The target is a winged helix-turn-helix transcriptional regulator from Eubacteriales.

Target sequence: MVIIYHLSESHVLRFSELKRKMPQITEANLTKELRTLEAYGLIHWEVYREVPPRVEYSLTSIGTKFIPVLEAFETWALEYEAAQIESQS

Starting binder sequence: SSEEERERAIRVVEVLIILMKQFIEYFVLKAKERNSEILKKAALEQAKAMYEELEEKVKELGGGSKKMRELLEEFKELYERIKREFGQ

A model of the two together, with the target as the first chain:
């Protein structure tokens, strides 16, 4: 359920595309998470007037600034795992 | 004023809970992708530690806002799910 990560990879996604990336999440829970992220200014959604209406989700500027934190964490996690294996040998 | 400072602190902690949920879910994703028991254990321990810190912060803010407590409960549910999935 890492909405912020998926939006960073794809720049802009529709609801169905987010749901497909996270097949375990229910639509109700995905909607709740998106509303929370939007209410706190981490994502933005846009409605394009067409038939049927197209709704797209994207990171805000401040939401985007969280991505380096996730990337630094991934580097740390690999180093932590390696250190634990080494200490076991 | 001090009430304005408290309200800003509450808002900051609410955002922090939201981001910590995203972070822990990312940790779980990476631990599963690597099929790493070391990382799975670390993710569980981190989720527990984060929940305990958030619980204390909410207490320090006098129970915080209704929304803050709802977010904390959502974090607790995430922690319990990780415990079932990665726990012994």
């Amino acid at each position: 359920m890492v909405i912020i990560y998926h939006l960073s990879e794809s720049h802009v996604l529709r609801f169905s595309e987010l749901k497909r990336k996270m097949p375990q999440i229910t639509e109700a829970n995905l909607t709740k998470e998106l509303r929370t992220l939007e209410a706190y200014g981490l994502i933005h959604w846009e409605v394009y007037r067409e038939v049927p209406p197209r709704v797209e989700y994207s990171l805000t500027s401040i939401g985007t600034k969280f991505i380096p934190v996730l990337e630094a964490f991934e580097t740390w996690a690999l180093e932590y795992e390696a250190a634990q294996i080494e200490s076991q040998s | 004023s001090s009430e304005e400072e408290r309200e800003r602190a509450i808002r900051v902690v609410e955002v922090l809970i939201i981001l910590m949920k995203q972070f822990i879910e990312y940790f779980v994703l990476k631990a599963k992708e690597r099929n790493s028991e070391i990382l799975k254990k670390a993710a569980l321990e981190q989720a527990k530690a984060m929940y305990e810190e958030l619980e204390e912060k909410v207490k320090e803010l006098g129970g915080g806002s209704k929304k803050m407590r709802e977010l904390l409960e959502e974090f607790k549910e995430l922690y319990e799910r990780i415990k079932r999935e990665f726990g012994q």

Every structure and outcome here is computed, so the comparisons reflect predictions rather than measured binding.

## Trial 1: F27L

Binder Phe27, in helix 1, packs against target Phe73. How does F27L compare with the starting design, the first template?

Prediction: It scores below the template. Leu27 still reaches Phe73, but binder Tyr26 shifts from that ring to target Glu74. An aromatic side chain may fill this spot better.

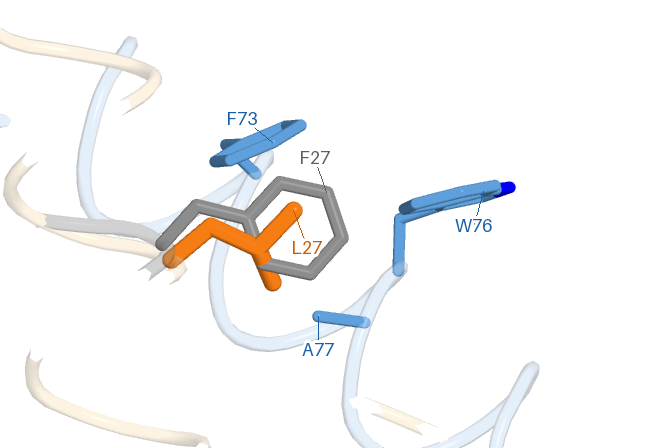
F27L beside target Phe73, Trp76 and Ala77, with the old side chain gray, the new one orange and target residues blue. In every panel, a dashed line is a polar contact in that particular model; some don't hold up in repeat predictions, and the text doesn't count them.

## Trial 2: E14D and F23Y

In binder helix 1, Glu14 packs on and hydrogen-bonds to target Tyr40, while Phe23 meets target Phe73. What do E14D and F23Y do?

Prediction: The design scores about level with the template, which stays. Both new residues preserve the old contacts, suggesting room for a shorter acid and an added hydroxyl.

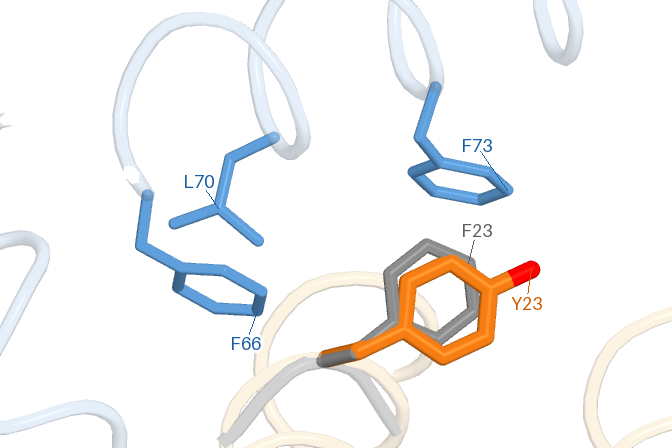
F23Y with target Phe66, Leu70 and Phe73.

## Trial 3: F23A and K30I

Binder Phe23 rests on target Phe73, and Lys30 packs against and forms a salt bridge with target Glu74. What follows from F23A with K30I?

Prediction: The pair is predicted to stabilize the complex and becomes the template. Ala23 and Ile30 keep their packing partners, though the salt bridge goes. Binder Phe27 gains target Trp76 and Ala77, and Tyr26 moves from Phe73 to Glu74. Removing a ring may let the helix settle, but neither change is tested alone.

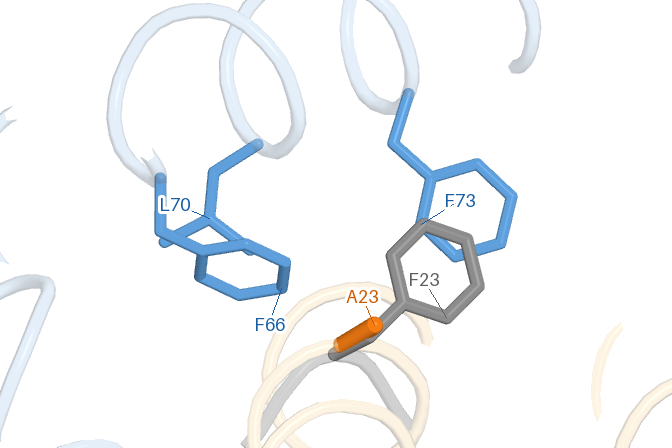
F23A near target Phe66, Leu70 and Phe73.

## Trial 4: I38M and E74D

Binder Ile38, in helix 2, touches target Tyr80, Glu81 and Gln84. Binder Glu74, in helix 3, pairs with target Lys32 near the like-charged Glu33. How do I38M and E74D fare?

Prediction: They score below the template. Asp74 holds the salt bridge and avoids Glu33, but Met38 retains only Gln84. Losing isoleucine's branched packing is a plausible cause.

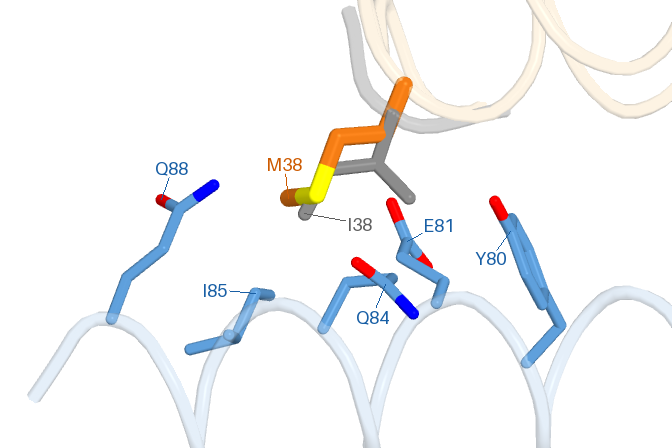
I38M with target Tyr80, Glu81, Gln84, Ile85 and Gln88.

## Trial 5: R11K and R34I

In binder helix 1, Arg11 lies against target Tyr40, while Arg34 packs on target Leu78 and forms a salt bridge with Glu81. What happens with R11K and R34I?

Prediction: Together they are predicted to destabilize the complex. Lys11 has no steady contact, and Ile34 only grazes Leu78 and Glu81. Arginine's reach may matter at either site.

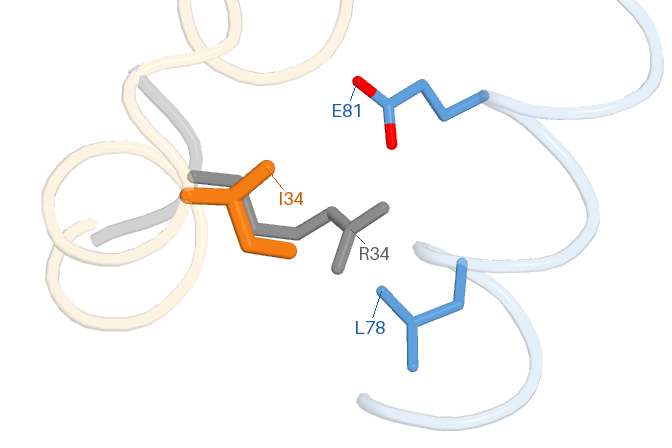
R34I beside target Leu78 and Glu81.

## Trial 6: L71H

Binder Leu71, in helix 3, only brushes target Thr36 and Tyr40. What is the effect of L71H?

Prediction: The score is essentially unchanged, and the template stays. His71 packs on and hydrogen-bonds to Tyr40, while binder Lys67 loses that ring. The gain and loss may cancel.

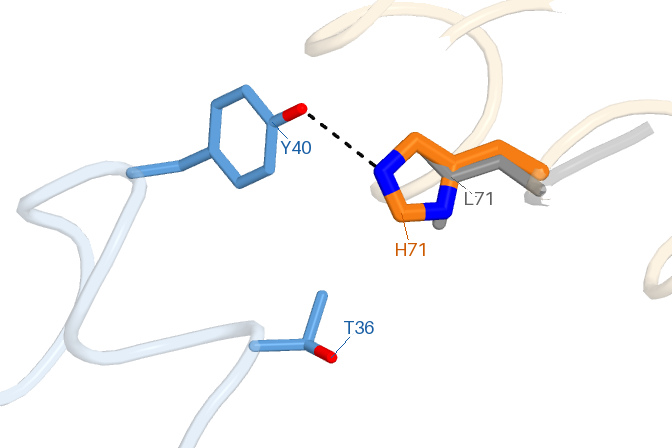
L71H with target Thr36 and Tyr40.

## Trial 7: E25D and S36K

Binder Glu25 packs on target Met1 and hydrogen-bonds to its backbone. Ser36, in a binder loop, hydrogen-bonds to target Glu81. How do E25D and S36K compare?

Prediction: This design scores below the template. Asp25 keeps both contacts, but Lys36 merely packs on Glu81, and binder Phe27 loses target Phe73. Serine's short-range hydrogen bond may suit the loop better than a long cation.

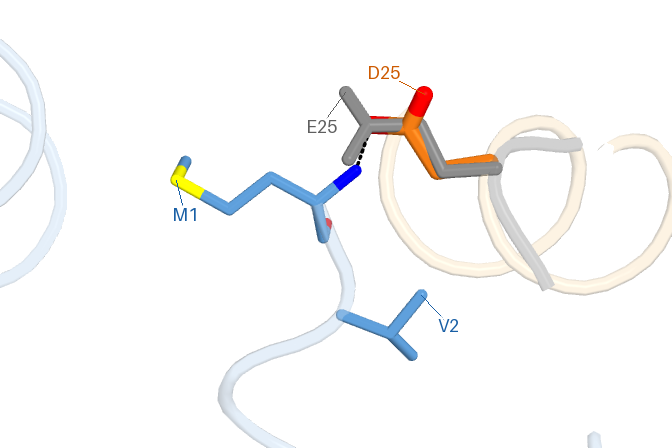
E25D beside target Met1 and Val2.

## Trial 8: L19K and E74D

Binder Leu19, in helix 1, contacts target Leu42 and Phe66, and binder Glu74 pairs with target Lys32. What comes of L19K with E74D?

Prediction: The changes are predicted to destabilize the complex. Lys19 retains only Phe66, and binder Lys67 leaves target Tyr40. A charge probably suits this hydrophobic patch poorly. Asp74 keeps its salt bridge, but it also appears in trial 4 and could share the blame.

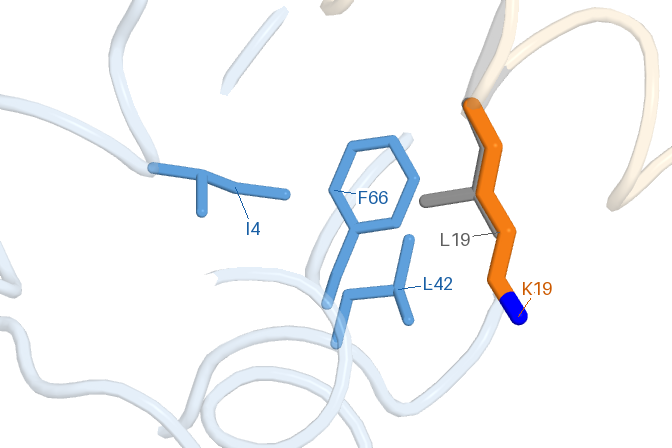
L19K among target Ile4, Leu42 and Phe66.

## Trial 9: V15W and Q22E

In binder helix 1, Val15 touches target Tyr40. Gln22 hydrogen-bonds to the backbone of target Ile3 and Ile4 and packs on Ile4. What do V15W and Q22E bring?

Prediction: The pair scores below the template. Trp15 adds target Leu42 and Glu22 keeps the old contacts, so contacts alone do not explain this. Tryptophan's bulk or a partly buried charge may be costly.

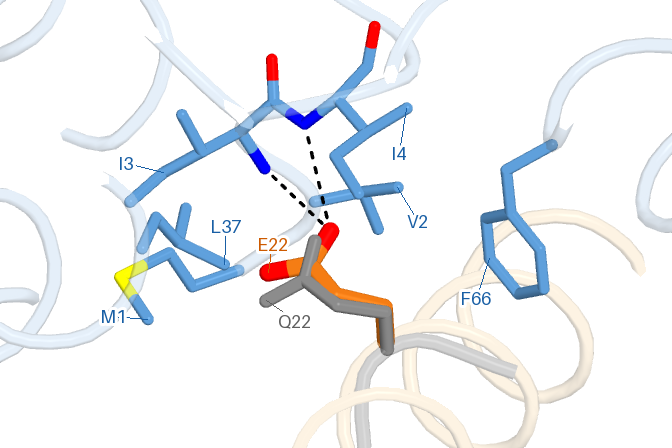
Q22E with target Met1, Val2, Ile3, Ile4, Leu37 and Phe66.

## Trial 10: Q22V

Binder Gln22 holds the backbone of target Ile3 and Ile4 through hydrogen bonds. How does Q22V perform?

Prediction: Valine is predicted to destabilize the complex. It packs on target Ile4, Phe66 and Leu70 but cannot make those bonds, and binder Leu29 loses target Tyr5. Together with trial 9, this suggests the site prefers a neutral, polar side chain.

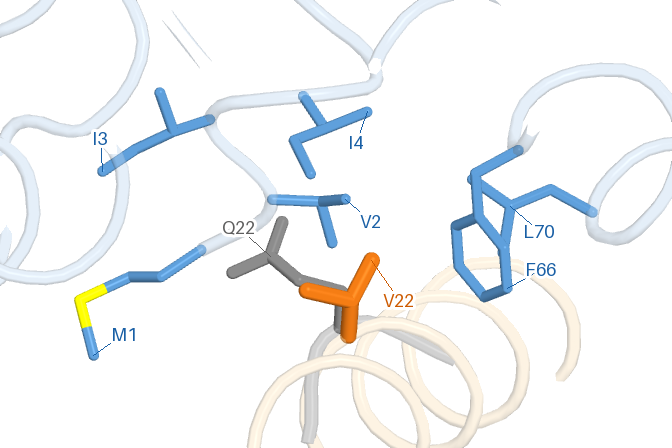
Q22V with target Met1, Val2, Ile3, Ile4, Phe66 and Leu70.

## Trial 11: I18M and L71F

Binder Ile18, in helix 1, packs on target Thr36 and Tyr40, which binder Leu71 hardly reaches. What results from I18M and L71F?

Prediction: The template scores above this variant. Phe71 engages both target residues, but Met18 loses Thr36 and binder Lys67 loses Tyr40. The new ring may displace more useful packing than it supplies.

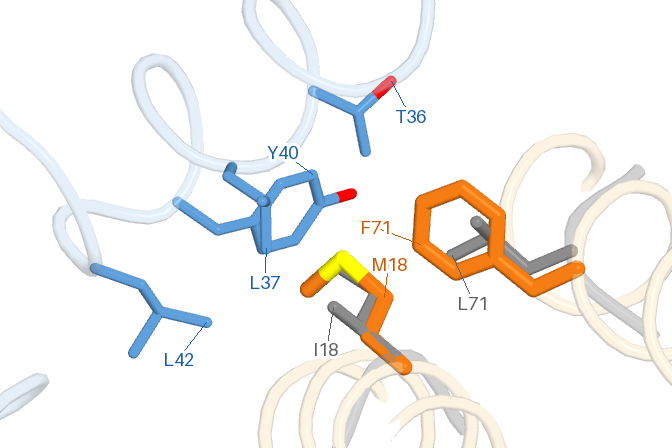
I18M and L71F around target Thr36, Leu37, Tyr40 and Leu42.

## Trial 12: F27I and S36W

Binder Phe27 contacts target Phe73, Trp76 and Ala77, and Ser36 hydrogen-bonds to target Glu81. Where do F27I and S36W leave the design?

Prediction: It scores far below the template. No reliable bound arrangement emerges, so new contacts cannot be read. Losing the ring at 27, crowding the loop, or both could be responsible.

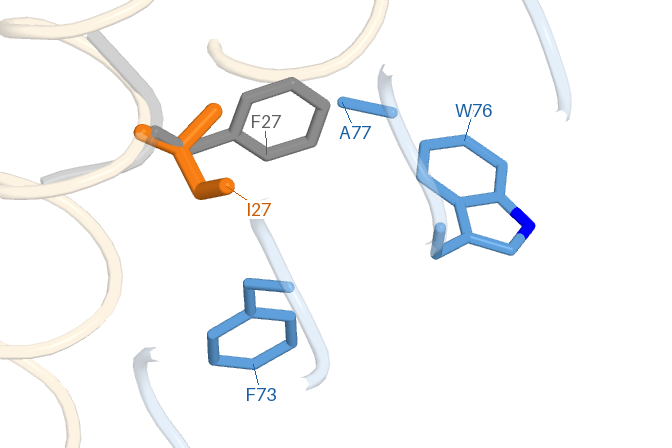
F27I with target Phe73, Trp76 and Ala77.

## Trial 13: Y26W and R34Q

Binder Tyr26 touches target Val2, Tyr5, Leu70 and Glu74, hydrogen-bonding to the last. Binder Arg34 meets target Leu78 and Glu81. How do Y26W and R34Q fare?

Prediction: They are predicted to destabilize the complex. Trp26 keeps the packing but bonds to the Leu70 backbone instead, Gln34 retains only Leu78, and binder Leu29 loses Tyr5. As in trial 5, the missing salt bridge to Glu81 may contribute.

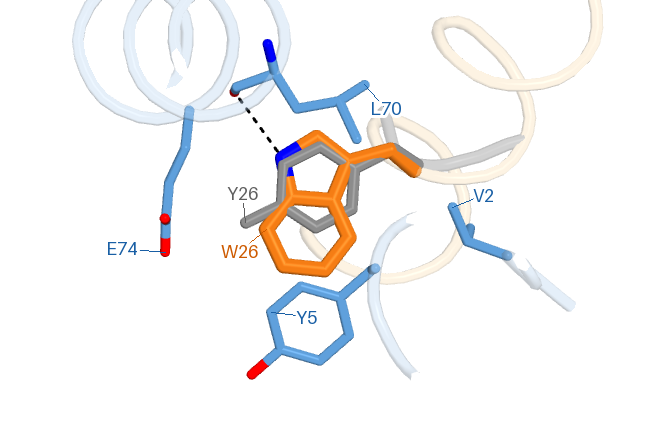
Y26W among target Val2, Tyr5, Leu70 and Glu74.

## Trial 14: L29M and Q46I

Binder Leu29, in helix 1, rests on target Tyr5, while Gln46, in helix 2, has no lasting target contact. What do L29M and Q46I do?

Prediction: The pair scores above the template and replaces it. Met29 stays on Tyr5, and Ile46 reaches target Phe73 and Trp76. Covering these rings with a hydrophobic side chain probably helps, though the two effects are not separated.

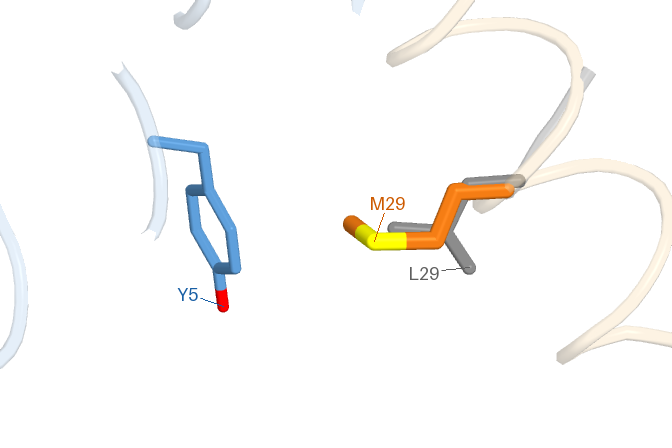
L29M beside target Tyr5.

## Trial 15: E25G

Binder Glu25, in helix 1, packs against target Met1. What happens with E25G?

Prediction: Glycine is predicted to stabilize the complex, and this design becomes the template. Gly25 only skims target Met1 and Val2, and binder Tyr26 loses Val2. These contacts do not explain the gain. Removing an acidic side chain near the target's N-terminus may ease the fit.

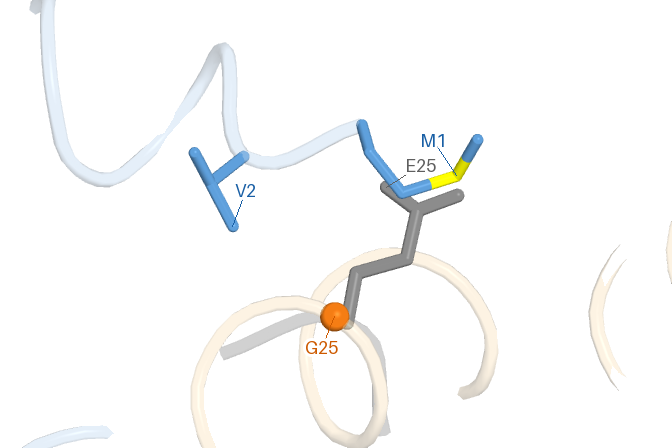
E25G near target Met1 and Val2.

## Trial 16: L19F and L78H

Binder Leu19 sits against target Leu42 and Phe66, while binder Leu78, in helix 3, makes no steady target contact. How do L19F and L78H compare?

Prediction: They score below the template. Phe19 keeps both partners, His78 grazes target Met1, and binder Gln22 and Tyr26 gain target Phe66 and Val2, respectively. Added contacts leave the drop unexplained, though either change might strain the binder's own packing.

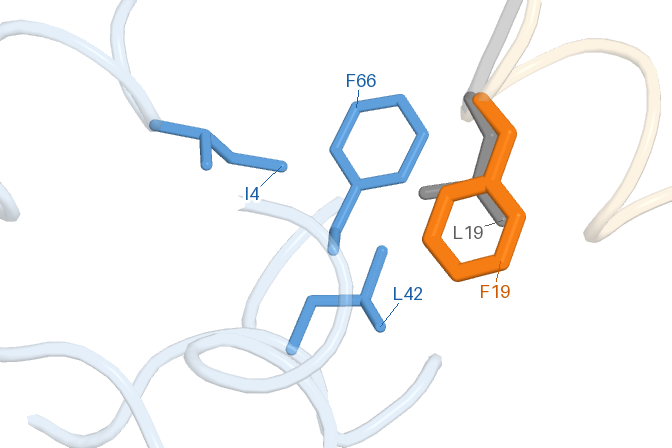
L19F among target Ile4, Leu42 and Phe66.

## Trial 17: A42L and L54F

In binder helix 2, Ala42 touches target Tyr80, and Leu54 has no steady target partner. What follows from A42L with L54F?

Prediction: The pair is predicted to destabilize the complex. Leu42 adds target Trp76, but binder Phe27 and Ile46 lose it, and Ile38 loses target Ile85. Phe54 still has no partner. The larger residue at 42 may crowd out its neighbors.

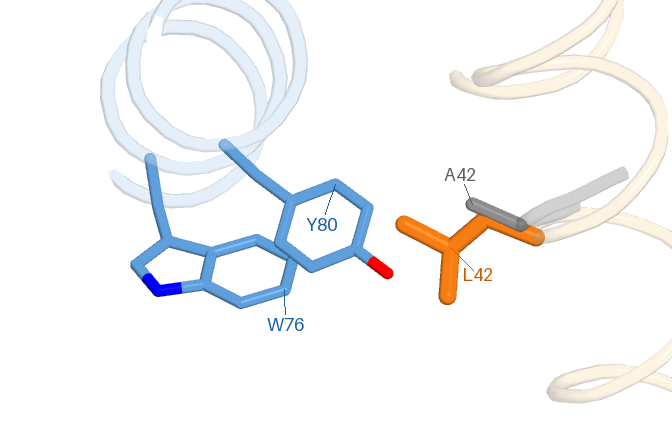
A42L beside target Trp76 and Tyr80.

## What the predictions favor

The best design comes from trial 15. It carries F23A, E25G, L29M, K30I and Q46I and scores far above the start.

Final binder sequence: SSEEERERAIRVVEVLIILMKQAIGYFVMIAKERNSEILKKAALEIAKAMYEELEEKVKELGGGSKKMRELLEEFKELYERIKREFGQ

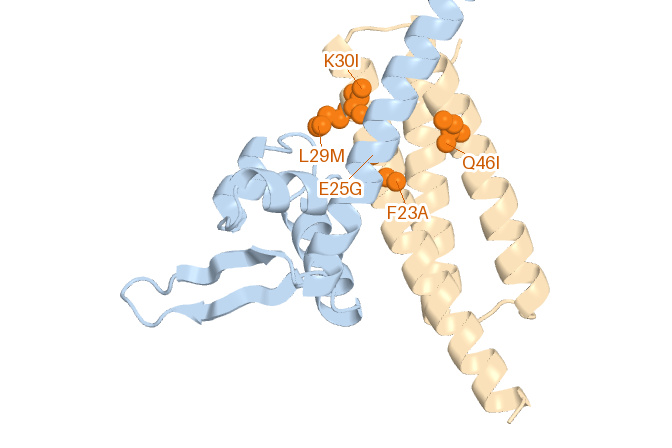
The final complex, with the target pale blue, the binder pale orange and side chains that differ from the start as orange spheres.

The predictions favor hydrophobic cover over target Phe73, Trp76, Ala77 and Tyr80. The binder supplies it with aromatic Phe27, branched Ile38 and Ile46, and small Ala23 and Ala42. Binder Val15, Ile18 and Leu19 bring moderate-sized aliphatic groups to the patch around target Tyr40, Leu42 and Phe66, while Met29 covers target Tyr5.

The favored polar partners are binder Gln22 for the backbone of target Ile3 and Ile4, Tyr26 for target Glu74, and Arg34 and Ser36 for target Glu81. At binder position 25, glycine is preferred to glutamate.

Avoid losing the ring at binder position 27 or the amide at 22. On the less certain evidence of paired changes, also avoid charge at 19, loss of arginine at 34, and extra bulk at 15, 19, 36 or 42.